Q: The target is calcineurin B-like protein 5 from rice (Oryza sativa subsp. japonica), and the binder is a 93-residue minibinder.

Target sequence: MMGCLPTKQVGRSTHSLNPREAVALAAETSFTVNEVEALYDLFRKLSNSIIKDGLIHKEEFHLALFRNKKTNLFVDRVFDLFDQKGNGVIEFDEFVRSLSVFHPDAPEEQKAGFAFKLYDLRQTGFIERHELKEMVLALLDESDLNITSDAVEMIVDRTFDQADTKGDERIDQEEWNEFVKNNPYVLRNMTLPYLKDLTMVFPSFVIHSEVSEADMVA

Starting design: GRTKHQLILAALNAIIGYRRLVKMLGDNEELKEKAKEFFAKSAAEIFLELSNEDGEYTEEELDAAVDEIMAMSLDEFDAFLKNILDEADAQNQ

How does this design sit on the target?

A: Every structure and outcome here is computed, with nothing measured. Binder helix 1 makes most of the interface. Its early residues lie against target Ile155, Arg158 and Tyr185. Further along, binder Arg19 hydrogen-bonds to the target backbone, binder Arg20 and Lys23 form salt bridges with target Glu142, and binder Met24 rests against target Leu65 and Leu192. Binder helix 2 covers target Arg188 and Pro193, while helix 4 meets target Leu145 and Met154. This design is the baseline until another outranks it.

Q: What does p.His5Tyr do in helix 1?

A: It leaves the ranking about the same. Tyrosine keeps the histidine's hydrogen bonds to target Thr159 and its contact with target Arg158, while its packing shifts from target Ile155 to Thr159. Either polar ring seems to fit, and the baseline keeps His5.

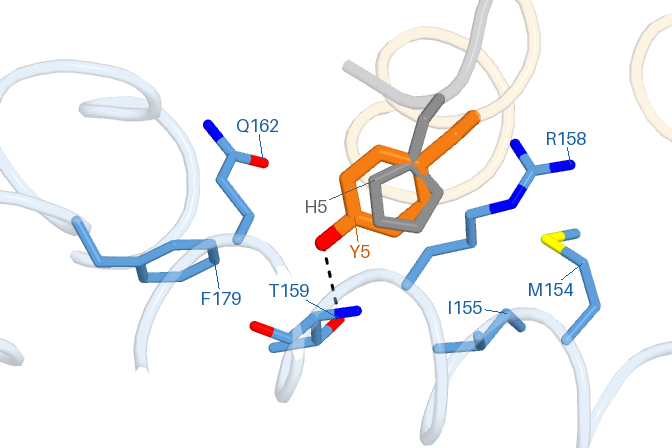
The edit p.His5Tyr, with the old side chain gray, the new one orange, and target residues including Ile155, Arg158 and Thr159 blue. Here and below, any dashes link polar atoms that lie close in one sampled model; the description keeps to bonds found in a majority of the models.

Q: And p.Asn13Tyr, further along that helix?

A: Predicted binding is far weaker. The asparagine hydrogen-bonds to target Asn189 and the backbone of target Tyr185. Tyrosine replaces those bonds with packing and a hydrogen bond to target Tyr119, while binder His5 loses its bonds to target Thr159. Accommodating the long, hydroxyl-tipped ring may unsettle the helix.

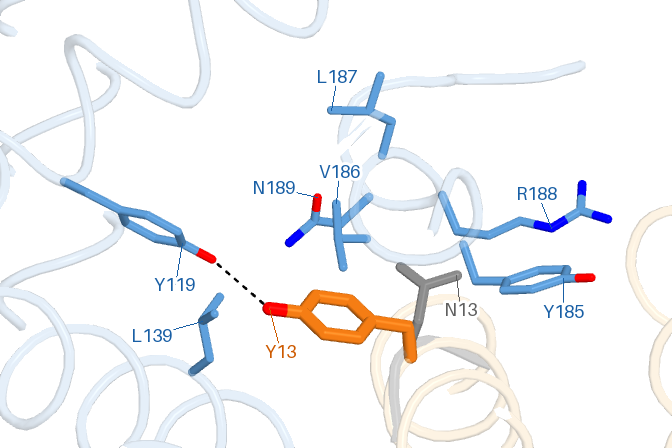
The edit p.Asn13Tyr among target Tyr119, Tyr185, Val186 and Asn189.

Q: How does p.Met24Phe fare, near the end of helix 1?

A: It ranks far worse. Phenylalanine keeps the methionine's contact with target Leu65 but exchanges target Leu192 for Phe66 and Tyr194. At the other end of the helix, binder His5 and Leu9 lose contacts. A rigid ring may fit here less easily than a flexible chain, although both are hydrophobic.

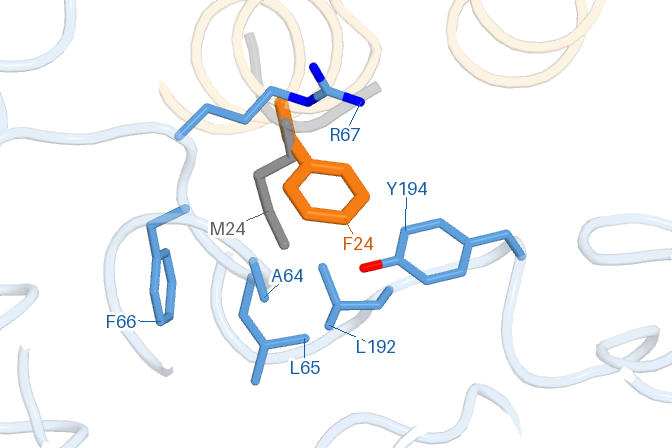
The edit p.Met24Phe beside target Leu65, Phe66, Leu192 and Tyr194.

Q: What about p.Ile16Trp, in the middle of the helix?

A: The predicted effect is negative. Isoleucine only grazes the target, whereas tryptophan presses against target Phe74, Leu139 and Asn189 and hydrogen-bonds to target Glu142. However, binder His5 loses its hold on target Ile155 and Thr159, suggesting that the extra bulk changes how the helix sits.

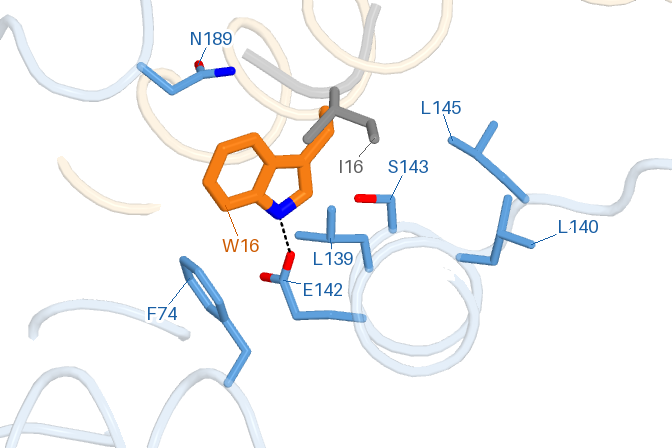
The edit p.Ile16Trp with target Phe74, Leu139, Glu142 and Asn189.

Q: What happens with p.Asn28Thr, in the loop after helix 1?

A: Predicted binding is essentially unchanged. The asparagine's hydrogen bonds to target Ser204 give way to threonine packing against target Ser204 and His208. The exchange appears even, and the baseline keeps Asn28.

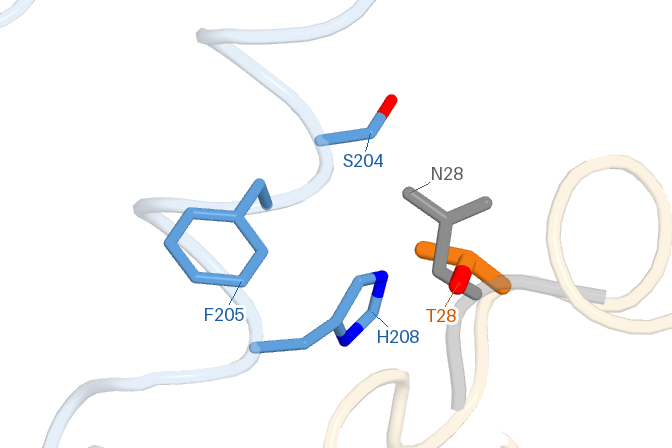
The edit p.Asn28Thr near target Ser204, Phe205 and His208.

Q: How do p.Gln6Tyr and p.Arg20Gln do together in helix 1?

A: The modelled interaction gets much weaker. Binder Gln6 hydrogen-bonds to target Asn182 and Tyr185, but its replacement only brushes the latter. Glutamine at binder position 20 still lies against target Phe74, yet lacks the charge for the salt bridge to target Glu142. Either loss could matter, and this design cannot separate them.

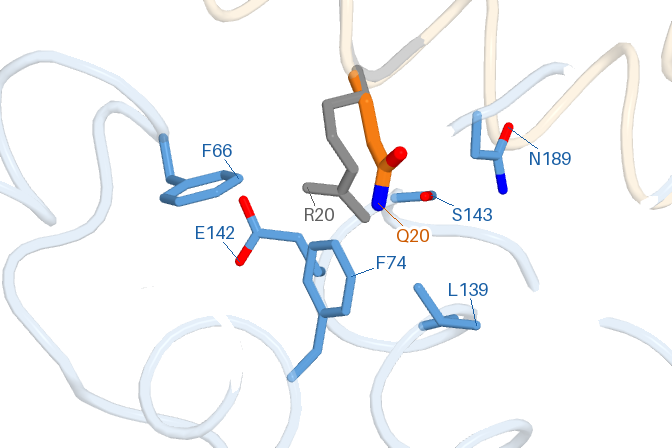
The edit p.Arg20Gln with target Phe66, Phe74 and Glu142.

Q: What about p.Leu9Ile in helix 1 with p.Asp89Tyr in helix 4?

A: This design ranks better and becomes the baseline. Isoleucine keeps the leucine's contacts with target Phe179 and Tyr185 and adds target Thr159. Binder Asp89 has no stable partner, whereas tyrosine there lies against target Ala151 and Met154. Broader nonpolar packing is a plausible reason, though neither edit can take the credit alone.

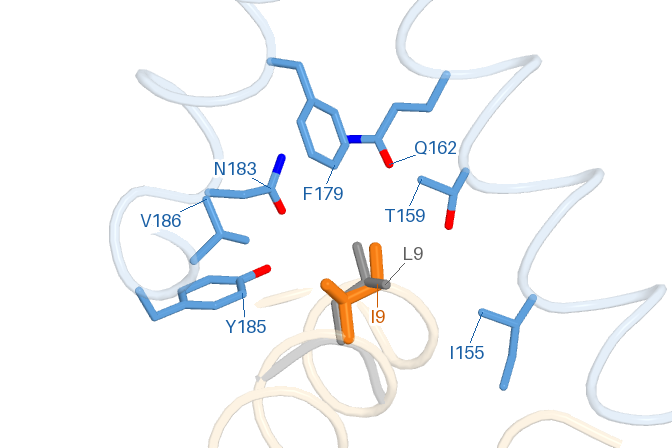
The edit p.Leu9Ile among target Thr159, Phe179 and Tyr185.

Q: And p.Lys23Ile in helix 1 with p.Phe39Trp in helix 2?

A: The predicted effect is neutral, so neither is kept. Isoleucine gives up the lysine's salt bridge to target Glu142 and settles against target Phe66 and Arg67. Tryptophan retains the phenylalanine's contact with target Arg188 and adds target Asn189. The new packing may offset the lost bridge, or the bridge may contribute little.

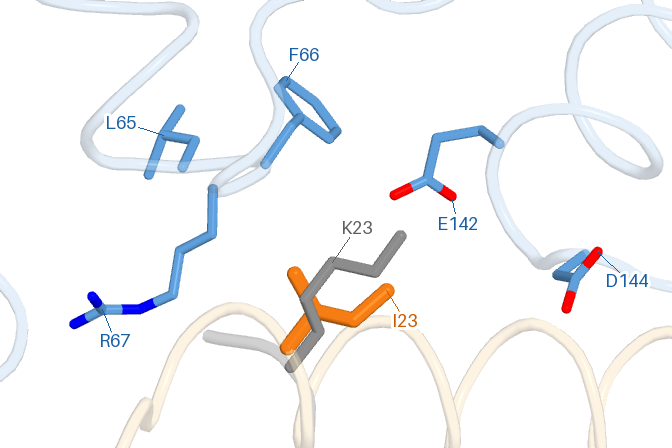
The edit p.Lys23Ile beside target Phe66, Arg67 and Glu142.

Q: What does p.Ala10Val do in helix 1?

A: The design ranks level with the baseline, which keeps Ala10. Both side chains rest on target Tyr185, so the larger one finds no new partner.

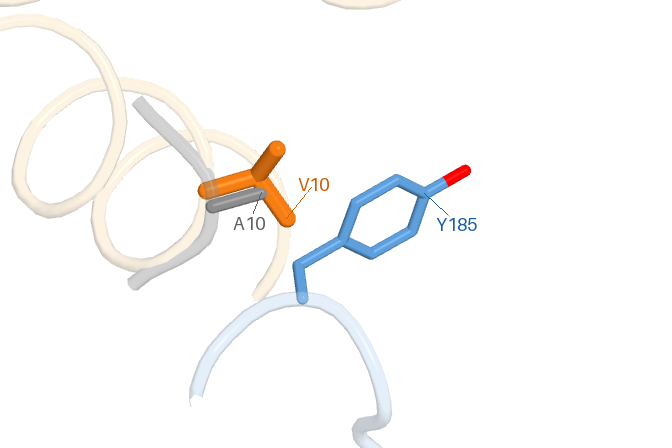
The edit p.Ala10Val against target Tyr185.

Q: How about p.Lys23Glu?

A: It is expected to hurt greatly. The lysine touches target Arg67 and pairs with target Glu142, but with glutamate the binder cannot be placed reliably, so its new contacts are unknown. Repulsion from target Glu142 is a reasonable inference, since reversing a charge can cost more than removing it.

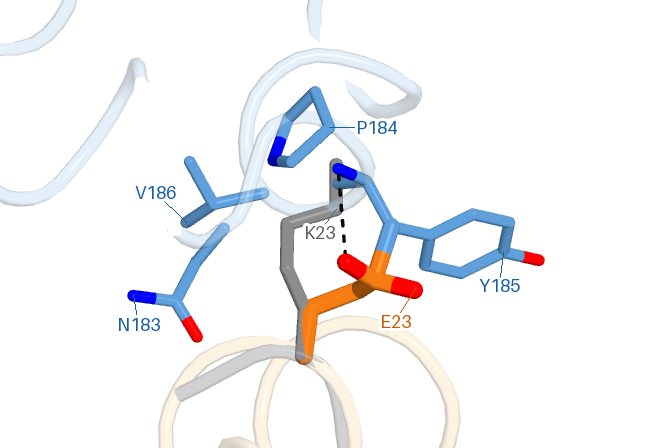
The edit p.Lys23Glu, with the old binder laid onto the new pose, near target Asn183, Pro184, Tyr185 and Val186.

Q: What follows from p.Ser42Asp in helix 2?

A: Predicted binding is slightly stronger, and the edit joins the baseline. Serine hardly reaches target Arg188, while aspartate forms a salt bridge with it. A firmer contact here may explain the small gain, although binder Lys23 loses its own bridge to target Glu142.

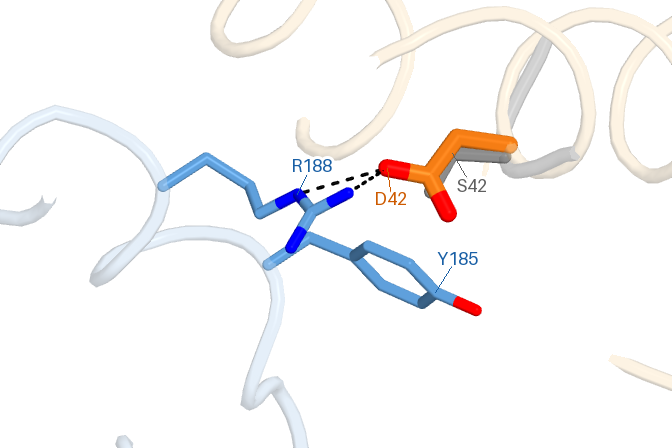
The edit p.Ser42Asp with target Tyr185 and Arg188.

Q: And p.Asp42Phe at that same position?

A: The ranking hardly moves, so Asp42 stays in the baseline. Phenylalanine loses the bridge to target Arg188 and lies against target Tyr185 instead. The position seems able to use either a charge pair or aromatic packing.

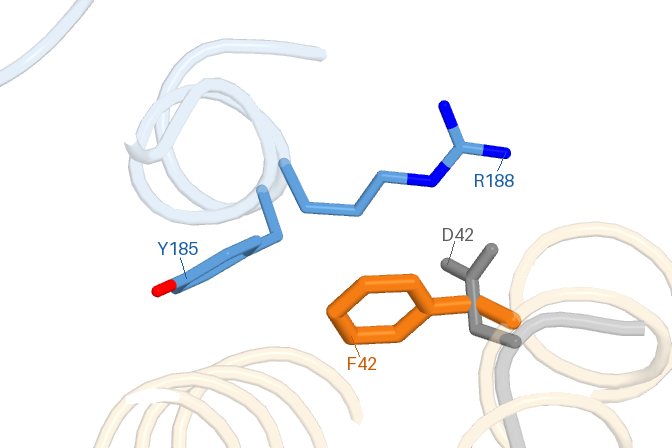
The edit p.Asp42Phe beside target Tyr185 and Arg188.

Q: What does p.Leu21Ser do in helix 1?

A: It ranks slightly better and is carried forward. Leucine rests on target Pro193, whereas the small serine only skims target Leu192 and Pro193. Elsewhere, binder Ile16 gains target Leu139 and binder Arg20 bonds to the backbone of target Asn189, while binder Asn13 and Gly17 lose their bonds to that residue. Less bulk may let the helix resettle, but the contacts offer no clear explanation.

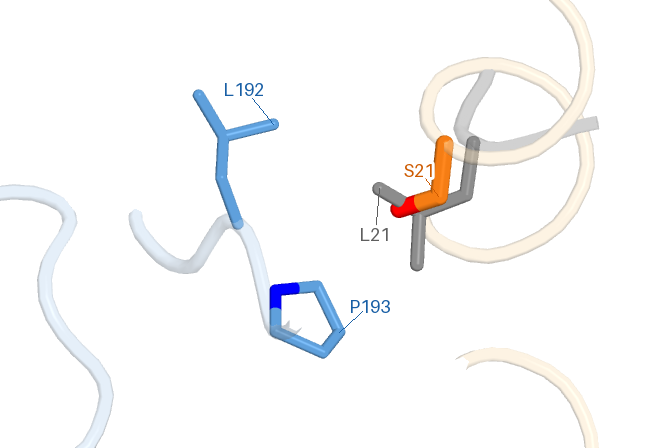
The edit p.Leu21Ser near target Leu192 and Pro193.

Q: How does p.Gly26Glu fare in the loop?

A: The modelled interaction is about as strong as before, and the baseline keeps Gly26. Glycine scarcely meets target Arg67. Glutamate forms a salt bridge with it but also comes close to the negative target Asp215, so attraction and repulsion may cancel.

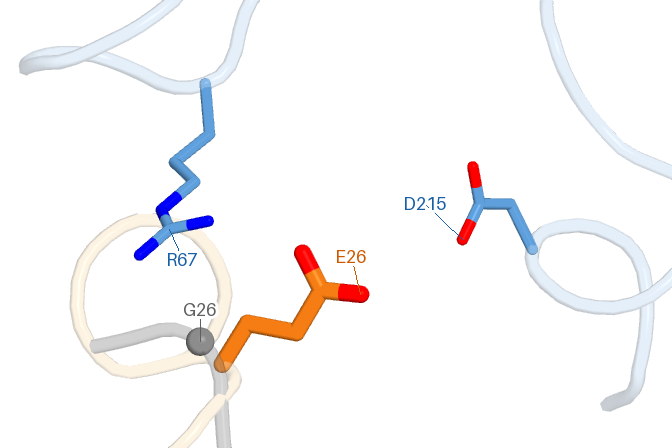
The edit p.Gly26Glu with target Arg67 and Asp215.

Q: What about p.Met24Gln?

A: It is expected neither to help nor to hurt, so methionine stays. In this baseline, binder Met24 touches target Leu65, Phe66, Leu192 and Tyr194. Glutamine still lies against target Phe66 and Tyr194, and hydrogen-bonds to that tyrosine and the backbone of target Leu65. Set beside the phenylalanine design, this suggests that a slim, flexible shape matters more here than hydrophobicity.

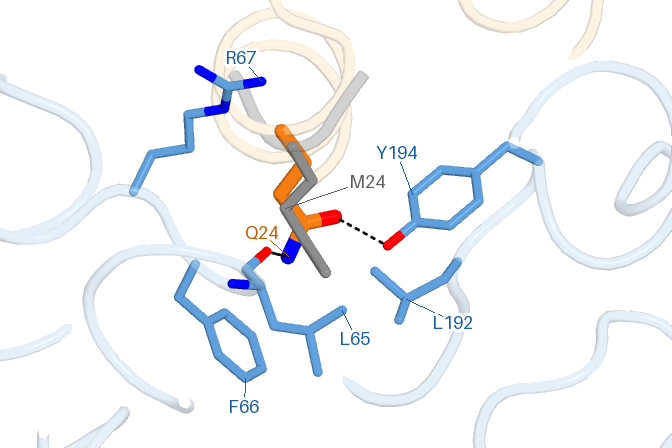
The edit p.Met24Gln among target Leu65, Phe66, Leu192 and Tyr194.

Q: What happens when p.His5Asp comes with p.Lys23Gln?

A: Predicted binding stays about the same, and neither edit is kept. Aspartate trades the histidine's contacts with target Ile155 and Thr159 for a salt bridge to target Arg158. Glutamine loses the lysine's bond to the backbone of target Glu142, but hydrogen-bonds to target Phe66, Arg67 and Asn68. In this pairing at least, binder position 23 does not need a positive charge.

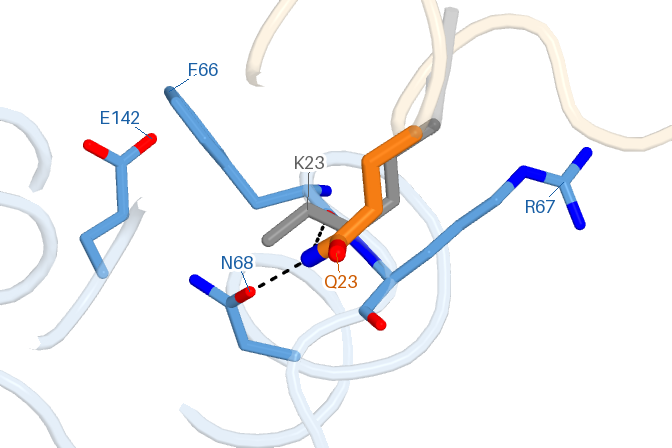
The edit p.Lys23Gln with target Phe66, Arg67, Asn68 and Glu142.

Q: And p.Asn13Phe in helix 1 with p.Leu31Lys in helix 2?

A: The pair ranks alongside the baseline, which is left as it is. Binder Asn13 now simply rests on target Val186, and phenylalanine extends that packing to target Asn189. Lysine replaces the leucine's packing against target Asp197, Met200 and Val201 with a salt bridge and a hydrogen bond to that aspartate. A ring can therefore be tolerated at binder position 13. The contrast with tyrosine could reflect the missing hydroxyl, the changed baseline or the accompanying edit.

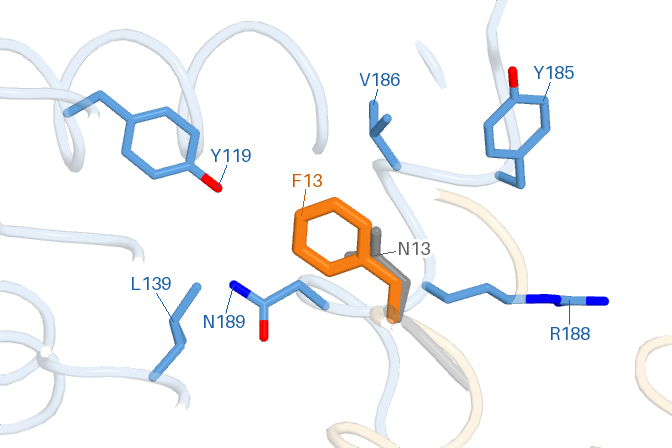
The edit p.Asn13Phe near target Tyr119, Val186 and Asn189.

Q: What does p.Arg19Gln do in helix 1?

A: The modelled interaction gets weaker. Arginine lies along target Ser143 and hydrogen-bonds to the backbones of target Ser143 and Asp144, while the shorter glutamine bonds only to the aspartate. Arginine's reach and multiple hydrogen-bond donors probably suit this acidic stretch better.

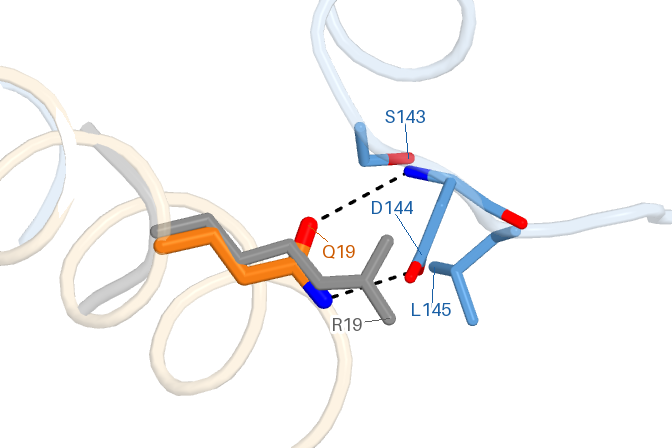
The edit p.Arg19Gln beside target Ser143, Asp144 and Leu145.

Q: How about p.Ala10Ile?

A: There is no appreciable change in rank, and alanine remains. Like alanine and valine, isoleucine rests only on target Tyr185, so added hydrophobic bulk appears to offer little here.

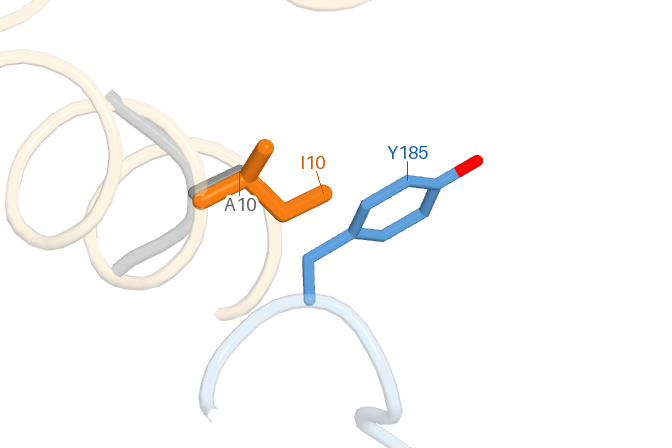
The edit p.Ala10Ile against target Tyr185.

Q: Which design ranks best overall?

A: It is the one carrying p.Leu9Ile, p.Leu21Ser, p.Ser42Asp and p.Asp89Tyr. It ranks far better than the start, and its interface is predicted with confidence.

Its sequence: GRTKHQLIIAALNAIIGYRRSVKMLGDNEELKEKAKEFFAKDAAEIFLELSNEDGEYTEEELDAAVDEIMAMSLDEFDAFLKNILDEAYAQNQ

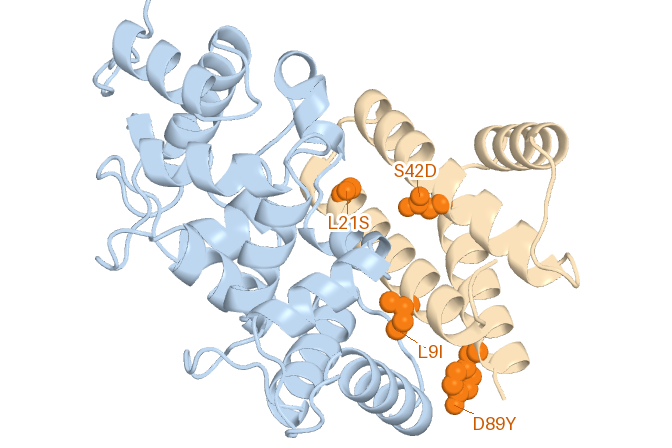
The whole final complex, with the target pale blue, the binder pale orange, and the side chains that differ from the start as orange spheres.

Q: What does this target want from a binder?

A: The predictions favor an interface carried by helix 1. Binder Arg19 reaches the backbone of target Ser143 and Asp144, and binder Arg20 pairs with target Glu142, though the evidence for Arg20 is shared with the hydrogen-bonding Gln6. Along the same helix, they favor a moderate hydrophobic side chain at position 16, a flexible methionine or glutamine at 24 and, slightly, a small serine at 21.

Around that core, they favor binder Ile9 and Tyr89 as a pair, against target Tyr185 and target Ala151 and Met154 respectively. Binder position 42 does a little better with a side chain that reaches the target, whether aspartate or phenylalanine. Binder positions 5, 10, 26 and 28 tolerate the alternatives seen here.

The predictions disfavor tyrosine at binder position 13, tryptophan at 16 and phenylalanine at 24, even though each makes new contacts. They also disfavor shortening binder Arg19 to glutamine or placing a negative charge at binder position 23, beside target Glu142.